# Mutational analysis of a nanobody against a NUDIX hydrolase

The target was a NUDIX hydrolase from a Dehalococcoidia bacterium. The binding site comprised its C-terminal helices and a neighboring charged loop. Every structure and binding outcome described here was computed rather than measured.

Target sequence: MSETQPGRGRSRVTVLALDRWGSVLVGGEGPPSAILREGESADAGALRVFEETTGELLEELHLFRDGEANHHVYYCDPDLDLDDLDPPAGTSLRYVAPVEIDAIGLADEARTLLTRFVVSSAYRAMFH

Starting nanobody: EVKLVESGGGLVQPGGSLRLSCAASGFTFSIASMAWYRQTPGKQRDLVADIEGDGDTEYGDSVKGRFTISRDNTKNTVYLQMNSLKPEDTAVYYCTAVYLNRGSASGIEESWGQGTQVTVSS

Folding the sequences together gives this model.
């Protein structure tokens, strides 16, 4: 396997997936998120992390933020039923409504990201 | 109490410039989405420019390259610099904010200022 390179960071990708009511899908630490693999594009990484987290393959993604602090953020509105998802063992998924964001114990970064998203024009455009 | 107070409107000749300001209070400004809309009589309100809490911006097609939105989070103020003004830019300009409010049913609230008139006329 390759040698480790101290201090070398790779980009992270996060997917903000909505249900029909405008709640955002999160796991225990926040929305589906992963470090991009070497040579992996951000959109490919977004599809991968969503499938790894939920068992679902997304057909459409929209870019919310590209590369701020090496973090690419995508969003989509697949309106998936939690009962149809197949998360890894030990992963609990839930939907978080905007009113719940500060009450559910998300890490500060995830809370800030969700808040920024739900007040954005991108979010508003998805609901009429 | 949320307040959005616009200033800087007025009468200007074609080709001129104006700078609108909007002072905001009553919500967490630094992560709120701020925007300018405009409305002419008998028409719907149109997006002029949008600026997110992280500084990301979007512009209406008719103002790209002529108008610049910016924000100063230390002053809780959003600005619209309007250059190369045309008679078609004549409208009432509204400052808007979208922010989290735990007291609302959805948790999200949108507020509008009273507007400031911009008139571009020879």
């Amino acid at each position: 396997m390759s040698e480790t390179q101290p201090g070398r960071g790779r980009s992270r990708v996060t997917v903000l997936a909505l249900d029909r009511w405008g709640s955002v899908l999160v796991g225990g630490e926040g929305p589906p998120s992963a470090i991009l693999r070497e040579g992996e594009s951000a959109d490919a990484g977004a599809l991968r992390v969503f499938e790894e987290t939920t068992g679902e393959l997304l057909e459409e993604l929209h870019l919310f933020r590209d590369g701020e602090a090496n973090h690419h953020v995508y969003y989509c509105d697949p309106d998936l039923d939690l009962d149809d998802l197949d998360p890894p063992a030990g992963t609990s998924l839930r939907y978080v409504a905007p009113v719940e964001i500060d009450a559910i114990g998300l890490a500060d970064e995830a809370r800030t990201l969700l808040t920024r998203f739900v007040v954005s024009s991108a979010y508003r455009a998805m609901f009429h | 109490e949320v307040k959005l107070v616009e200033s800087g409107g007025g009468l200007v000749q074609p080709g001129g410039s104006l700078r609108l300001s909007c002072a905001a209070s009553g919500f967490t400004f630094s992560i709120a989405s701020m925007a300018w809309y405009r409305q002419t009589p008998g028409k719907q309100r149109d997006l002029v420019a949008d600026i997110e809490g992280d500084g990301d911006t979007e512009y209406g097609d008719s103002v790209k390259g002529r108008f610049t939105i910016s924000r100063d989070n230390t002053k809780n103020t959003v600005y619209l610099q309007m250059n190369s003004l045309k008679p078609e830019d004549t409208a009432v300009y509204y400052c808007t904010a979208v922010y989290l409010n735990r007291g609302s049913a959805s948790g999200i609230e949108e507020s509008w200022g009273q507007g400031t008139q911009v008139t571009v006329s020879s």

Residues were numbered sequentially along each chain, without an antibody scheme. In the starting design, which served as the first lead, CDR1 and CDR3 lay against the helical surface around target P98, T115 and V119, while CDR2 reached target R65, R116 and S121. Each mutant was made from the current lead and compared with it.

## 1. S33→M, D50→R and G107→Y

Binder S33 rested on target V119, D50 hydrogen-bonded to target S121, and G107 grazed target V99. Replacing all three was predicted to impair binding. M33 and R50 both met target S121, and Y107 covered target P98 and V99. The binder gained a salt bridge from E110 to target R124 but lost one from D54 to target R65, a loss that may have outweighed the additions.

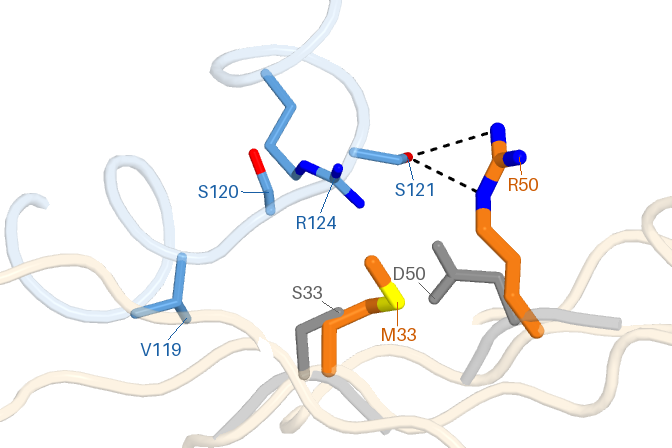
S33→M and D50→R near target V119, S121 and R124, with old side chains gray, new ones orange and target residues blue. These views use one predicted model apiece and draw its polar contacts as dashes; the text goes by what most predictions agree on, which may be fewer bonds.

## 2. D56→G and N101→D

Binder D56 formed a salt bridge with target R65, whereas N101 had no stable partner. The mutations were predicted to be tolerated, without benefit, and were not kept. Neither new residue engaged the target, suggesting that this bridge was dispensable.

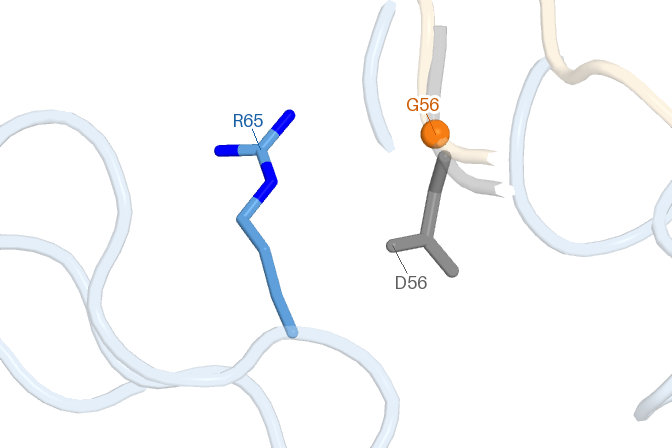
D56→G beside target R65.

## 3. D54→E and G107→L

Binder D54 paired with target R65 and R116, close to the like-charged E68, while G107 skimmed target V99. This mutant was computed to be strongly unfavorable. It could not be placed reliably on the target, so no contacts explained the result.

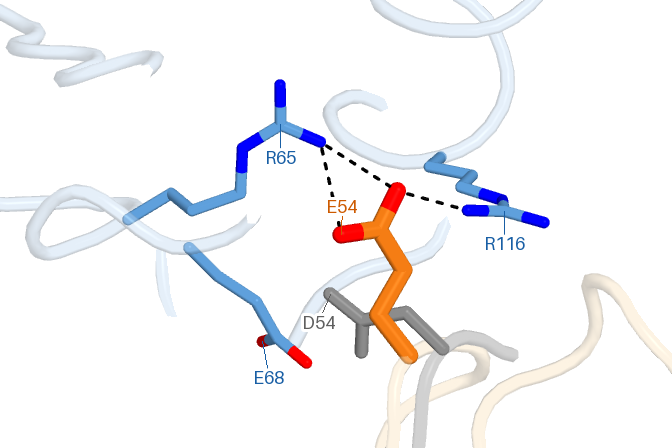
D54→E among target R65, E68 and R116.

## 4. L100→I, S106→N and I108→L

In CDR3, L100 touched target T115 and V119, S106 brushed target P98 and V99, and I108 sat against target P98, V118 and Y123. The combination was predicted to be damaging. I100 exchanged target V119 for V118, the other two kept their partners, and binder R102 lost its packing against target D102. Side-chain shape may therefore have mattered even where hydrophobicity was conserved.

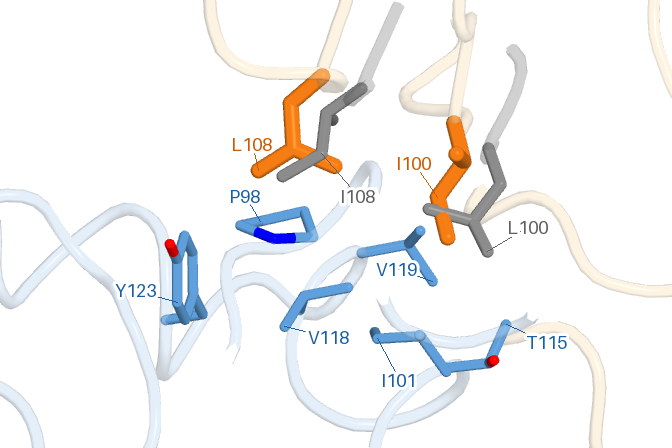
L100→I and I108→L against target P98, T115, V118, V119 and Y123.

## 5. L100→V, R102→I and S106→I

Binder L100 and S106 were mutated again, now with R102, which formed a salt bridge to target D102. Binding was predicted to be severely impaired. No dependable complex emerged, leaving the shorter side chain at 100 and the lost charge as possible causes only.

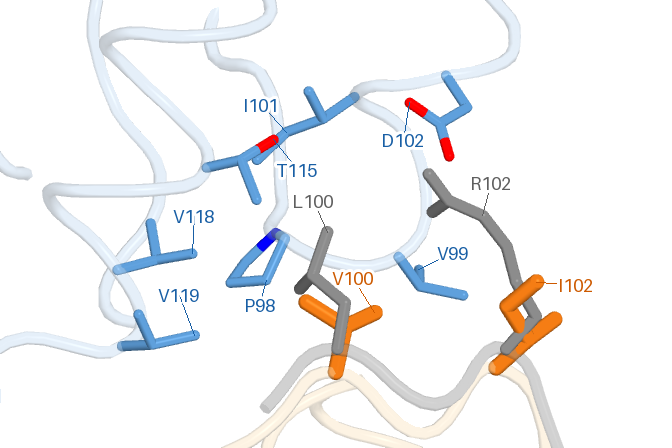
L100→V and R102→I near target D102, T115 and V119.

## 6. I31→L and S33→F

In CDR1, I31 touched only target T115, and S33 only target V119. These mutations were predicted to improve binding greatly, and the mutant became the current lead. L31 spanned target T112, T115 and R116, while F33 spread over target V119, S120, S121 and R124. Broader burial of the helical surface probably more than offset the packing lost between binder D54 and target R116.

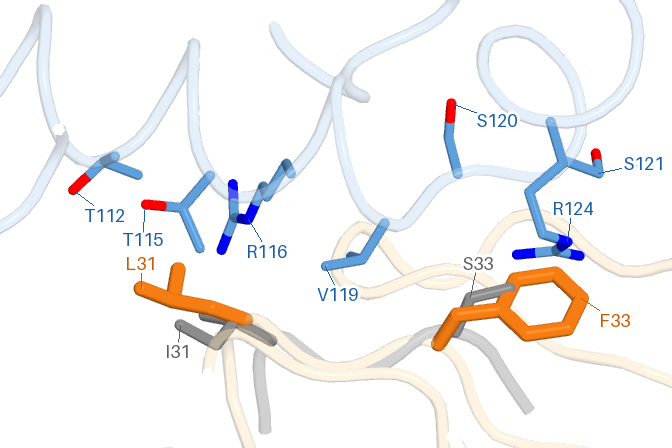
I31→L and S33→F along target T112, T115, R116, V119, S120, S121 and R124.

## 7. L31→I and D56→L

Binder L31 lay across target T112, T115 and R116, while D56 now scarcely reached target R65. The pair of mutations was computed to be unfavorable. I31 retained only target T115, L56 stayed peripheral, and binder E52 lost its hydrogen bonds to target S121. Leucine, branching farther from the backbone than isoleucine, seemed better shaped for position 31, although its effect was not isolated.

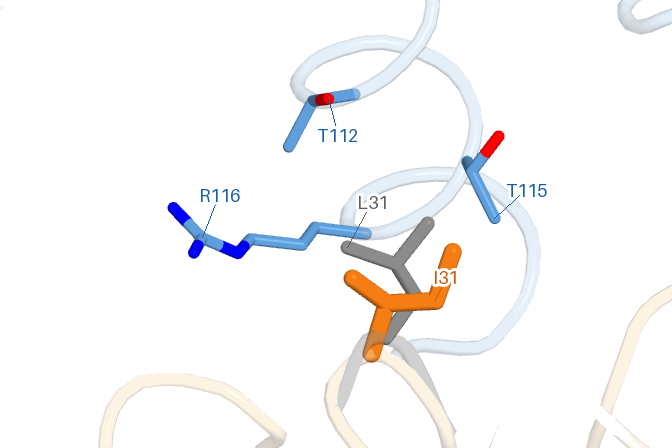
L31→I beside target T112, T115 and R116.

## 8. F33→V, E52→R and S106→D

Binder F33 covered target V119 through S121 and R124; E52 touched target S120 and hydrogen-bonded to S121; S106 lay loosely by target P98 and V99. The mutations were predicted to be highly damaging. V33 reached only target V119, R52 merely brushed target F64 and R65, and D106 remained marginal. Losing both aromatic packing and hydrogen bonds was the likely cost.

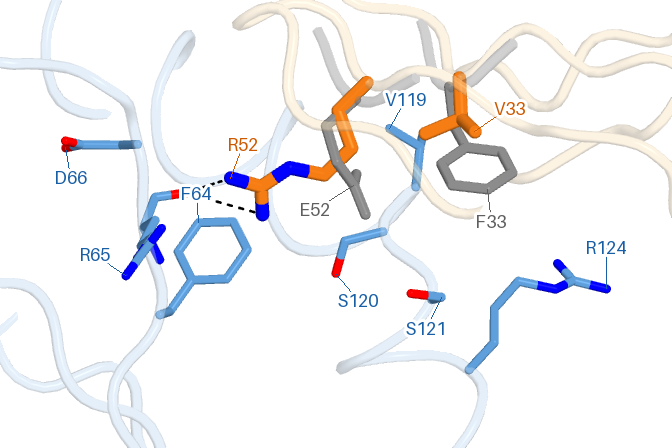
F33→V and E52→R near target F64, R65, V119 and S121.

## 9. L31→I and F33→A

Together, binder L31 and F33 covered the target surface from T112 to R124. A large impairment of binding was predicted for their replacement. I31 lost target T112, and A33 held only target V119, presumably because a methyl group could not match the ring's reach.

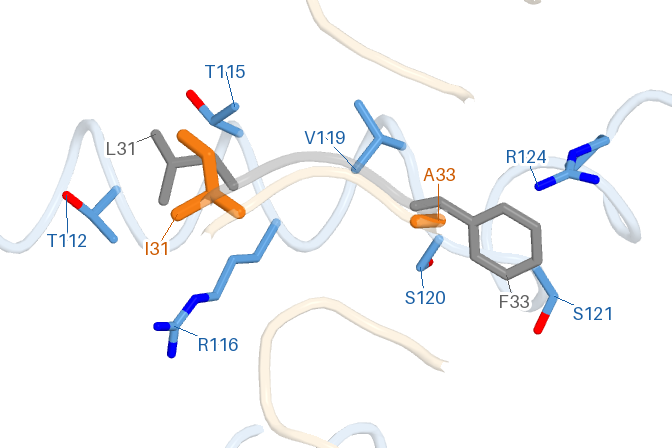
L31→I and F33→A facing target T112, T115, R116, V119 and S121.

## 10. G53→A and D54→L

In the current lead, G53 only grazed target R116, and D54 only grazed target R65 and R116. The mutations were predicted to be advantageous, and both were carried forward. A53 and L54 packed against target R116, and the binder backbone at positions 53 to 55 hydrogen-bonded to target D66. Removing a carboxylate may have let CDR2 approach this acidic residue, though binder E52 now lay close to it too.

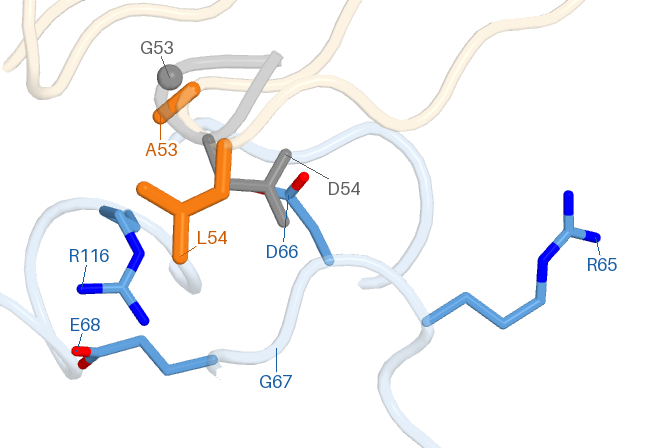
G53→A and D54→L beside target R65, D66, E68 and R116.

## 11. F33→S and L54→N

Binder F33 lay over target V119 through S121, and L54 against target D66 and R116. These polar substitutions were computed to be very unfavorable. S33 kept only target V119. N54 hydrogen-bonded to the backbone of target R65 but left R116, and binder A53 lost its bond to target D66. The new polar contact apparently could not repay these losses.

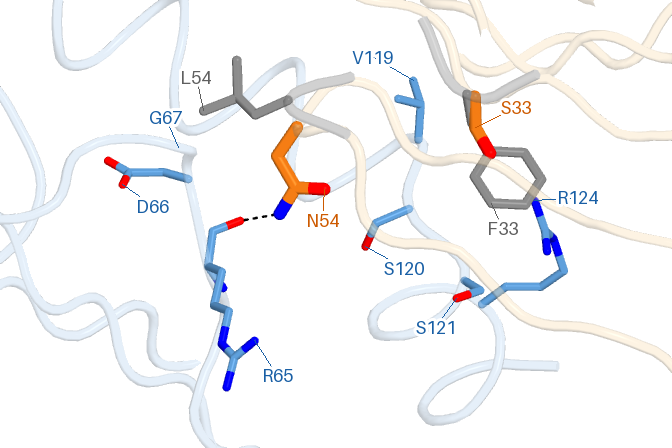
F33→S and L54→N near target R65, D66, V119 and S121.

## 12. E52→M, D56→T and E58→D

Binder E52 hydrogen-bonded to target S121 but sat near the like-charged D66, while binder D56 and E58 formed salt bridges with target R65. The mutant was computed to be favorable and became the current lead. M52 packed against target F64, D66 and S120; T56 hydrogen-bonded to target D66 and the R65 backbone; D58 made no lasting contact. Less repulsion around target D66, together with the new contacts, plausibly outweighed the lost polar interactions.

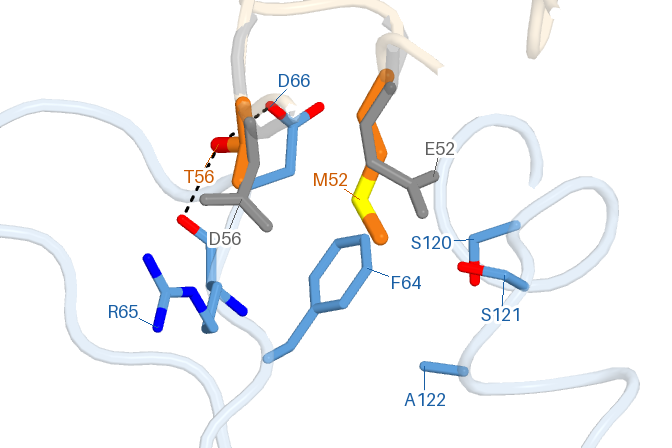
E52→M and D56→T against target F64, R65, D66 and S120.

## 13. M52→H and Y99→D

Binder M52 nestled among target F64, D66 and S120, and binder Y99 hardly touched target V119. The mutations were predicted to impair binding severely. The modelled placement was too uncertain to interpret, although either mutation could have disturbed nonpolar packing.

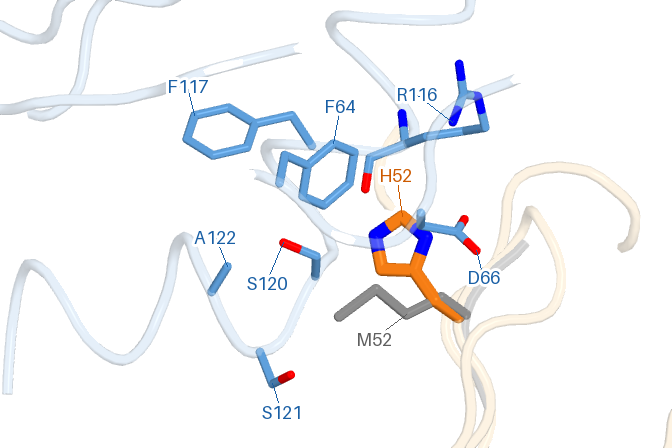
M52→H, superimposed on the current lead's pose, near target F64, D66 and S120.

## 14. M52→W, L54→H and I108→M

Binder M52 and L54 flanked target D66, while I108 met target P98, V118 and Y123. Changing them together was predicted to be very damaging. No trustworthy binding mode was found, so crowding by the new rings remained conjecture.

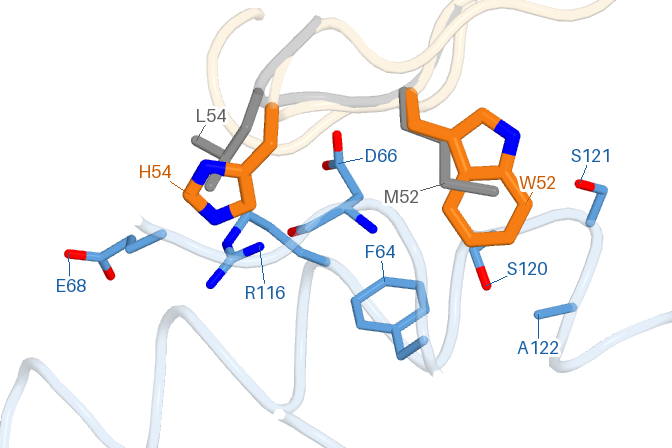
M52→W and L54→H, superimposed on the current lead's pose, near target F64, D66 and R116.

## 15. L54→W and I108→V

Binder L54 contacted target D66, G67 and R116, and I108 occupied the nonpolar patch that included target Y123. The computed effect was strongly unfavorable. W54 kept its backbone hydrogen bond but lost target G67, V108 lost target Y123, and binder L31 lost target T112. Tryptophan may have been too bulky, valine too short, or both.

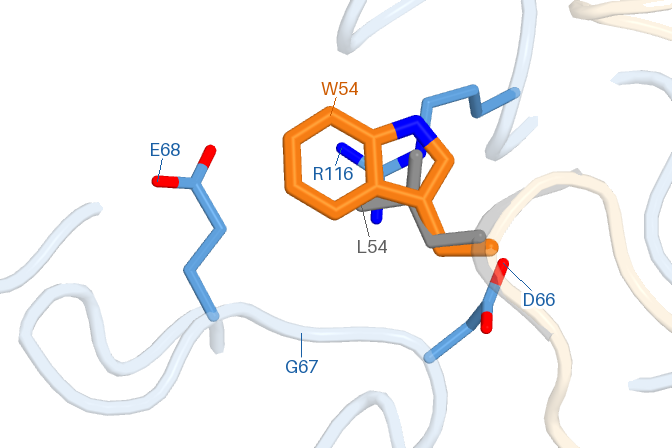
L54→W among target D66, G67, E68 and R116.

## 16. A53→K and A105→D

Binder A53 packed against target R116 and bonded through its backbone to target D66, while A105 skimmed target V99. Introducing these charges was predicted to impair binding greatly. No reliable arrangement was obtained, although a long, positive lysine could have crowded or repelled target R116.

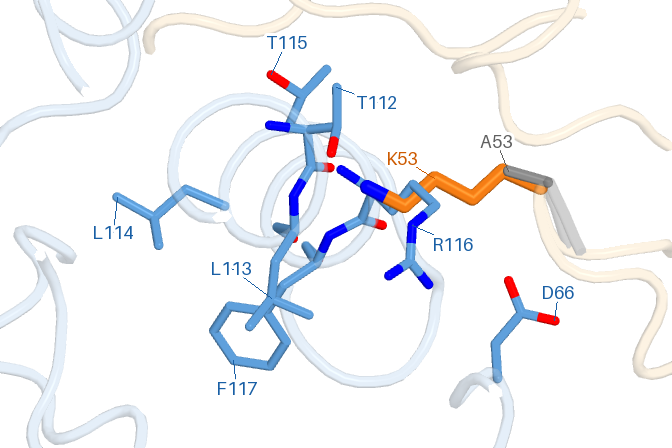
A53→K, superimposed on the current lead's pose, near target D66 and R116.

## The final design and the target's preferences

Mutant 12 was the best design overall. It carried I31→L, S33→F, E52→M, G53→A, D54→L, D56→T and E58→D, and was predicted to bind far better than the starting nanobody, with a confidently modelled interface.

Final sequence: EVKLVESGGGLVQPGGSLRLSCAASGFTFSLAFMAWYRQTPGKQRDLVADIMALGTTDYGDSVKGRFTISRDNTKNTVYLQMNSLKPEDTAVYYCTAVYLNRGSASGIEESWGQGTQVTVSS

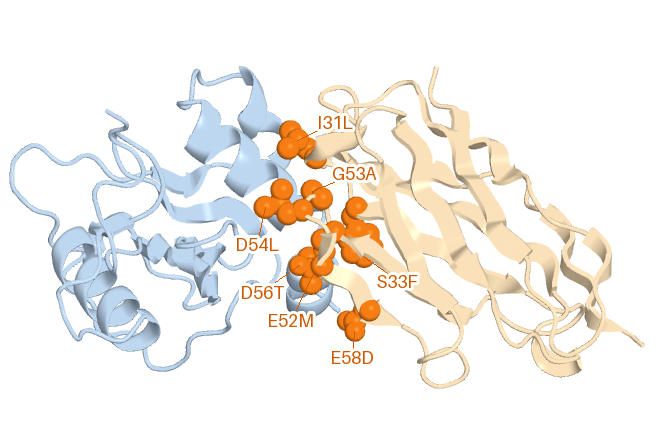
The final complex, with the target pale blue, the binder pale orange and side chains differing from the start as orange spheres.

Because mutations were always made in groups, preferences at single positions remained inferences. Along the target helices, the predictions favored broad nonpolar coverage from CDR1: leucine at 31 against target T112, T115 and R116, and phenylalanine at 33 over target V119 through S121. CDR3 retained its original V98, L100 and I108 on the adjoining nonpolar surface, with binder R102 beside target A103.

At the target loop, the predictions favored uncharged CDR2 residues: a flexible methionine at 52 against target F64, a small alanine at 53 and a leucine at 54 against target R116, and a hydrogen-bonding threonine at 56. The binder backbone from 53 to 56 held target D66. The predictions argued against small side chains at 33, acidic groups near target D66, bulky or positive replacements at 52 to 54, and shortening of binder L100 or I108.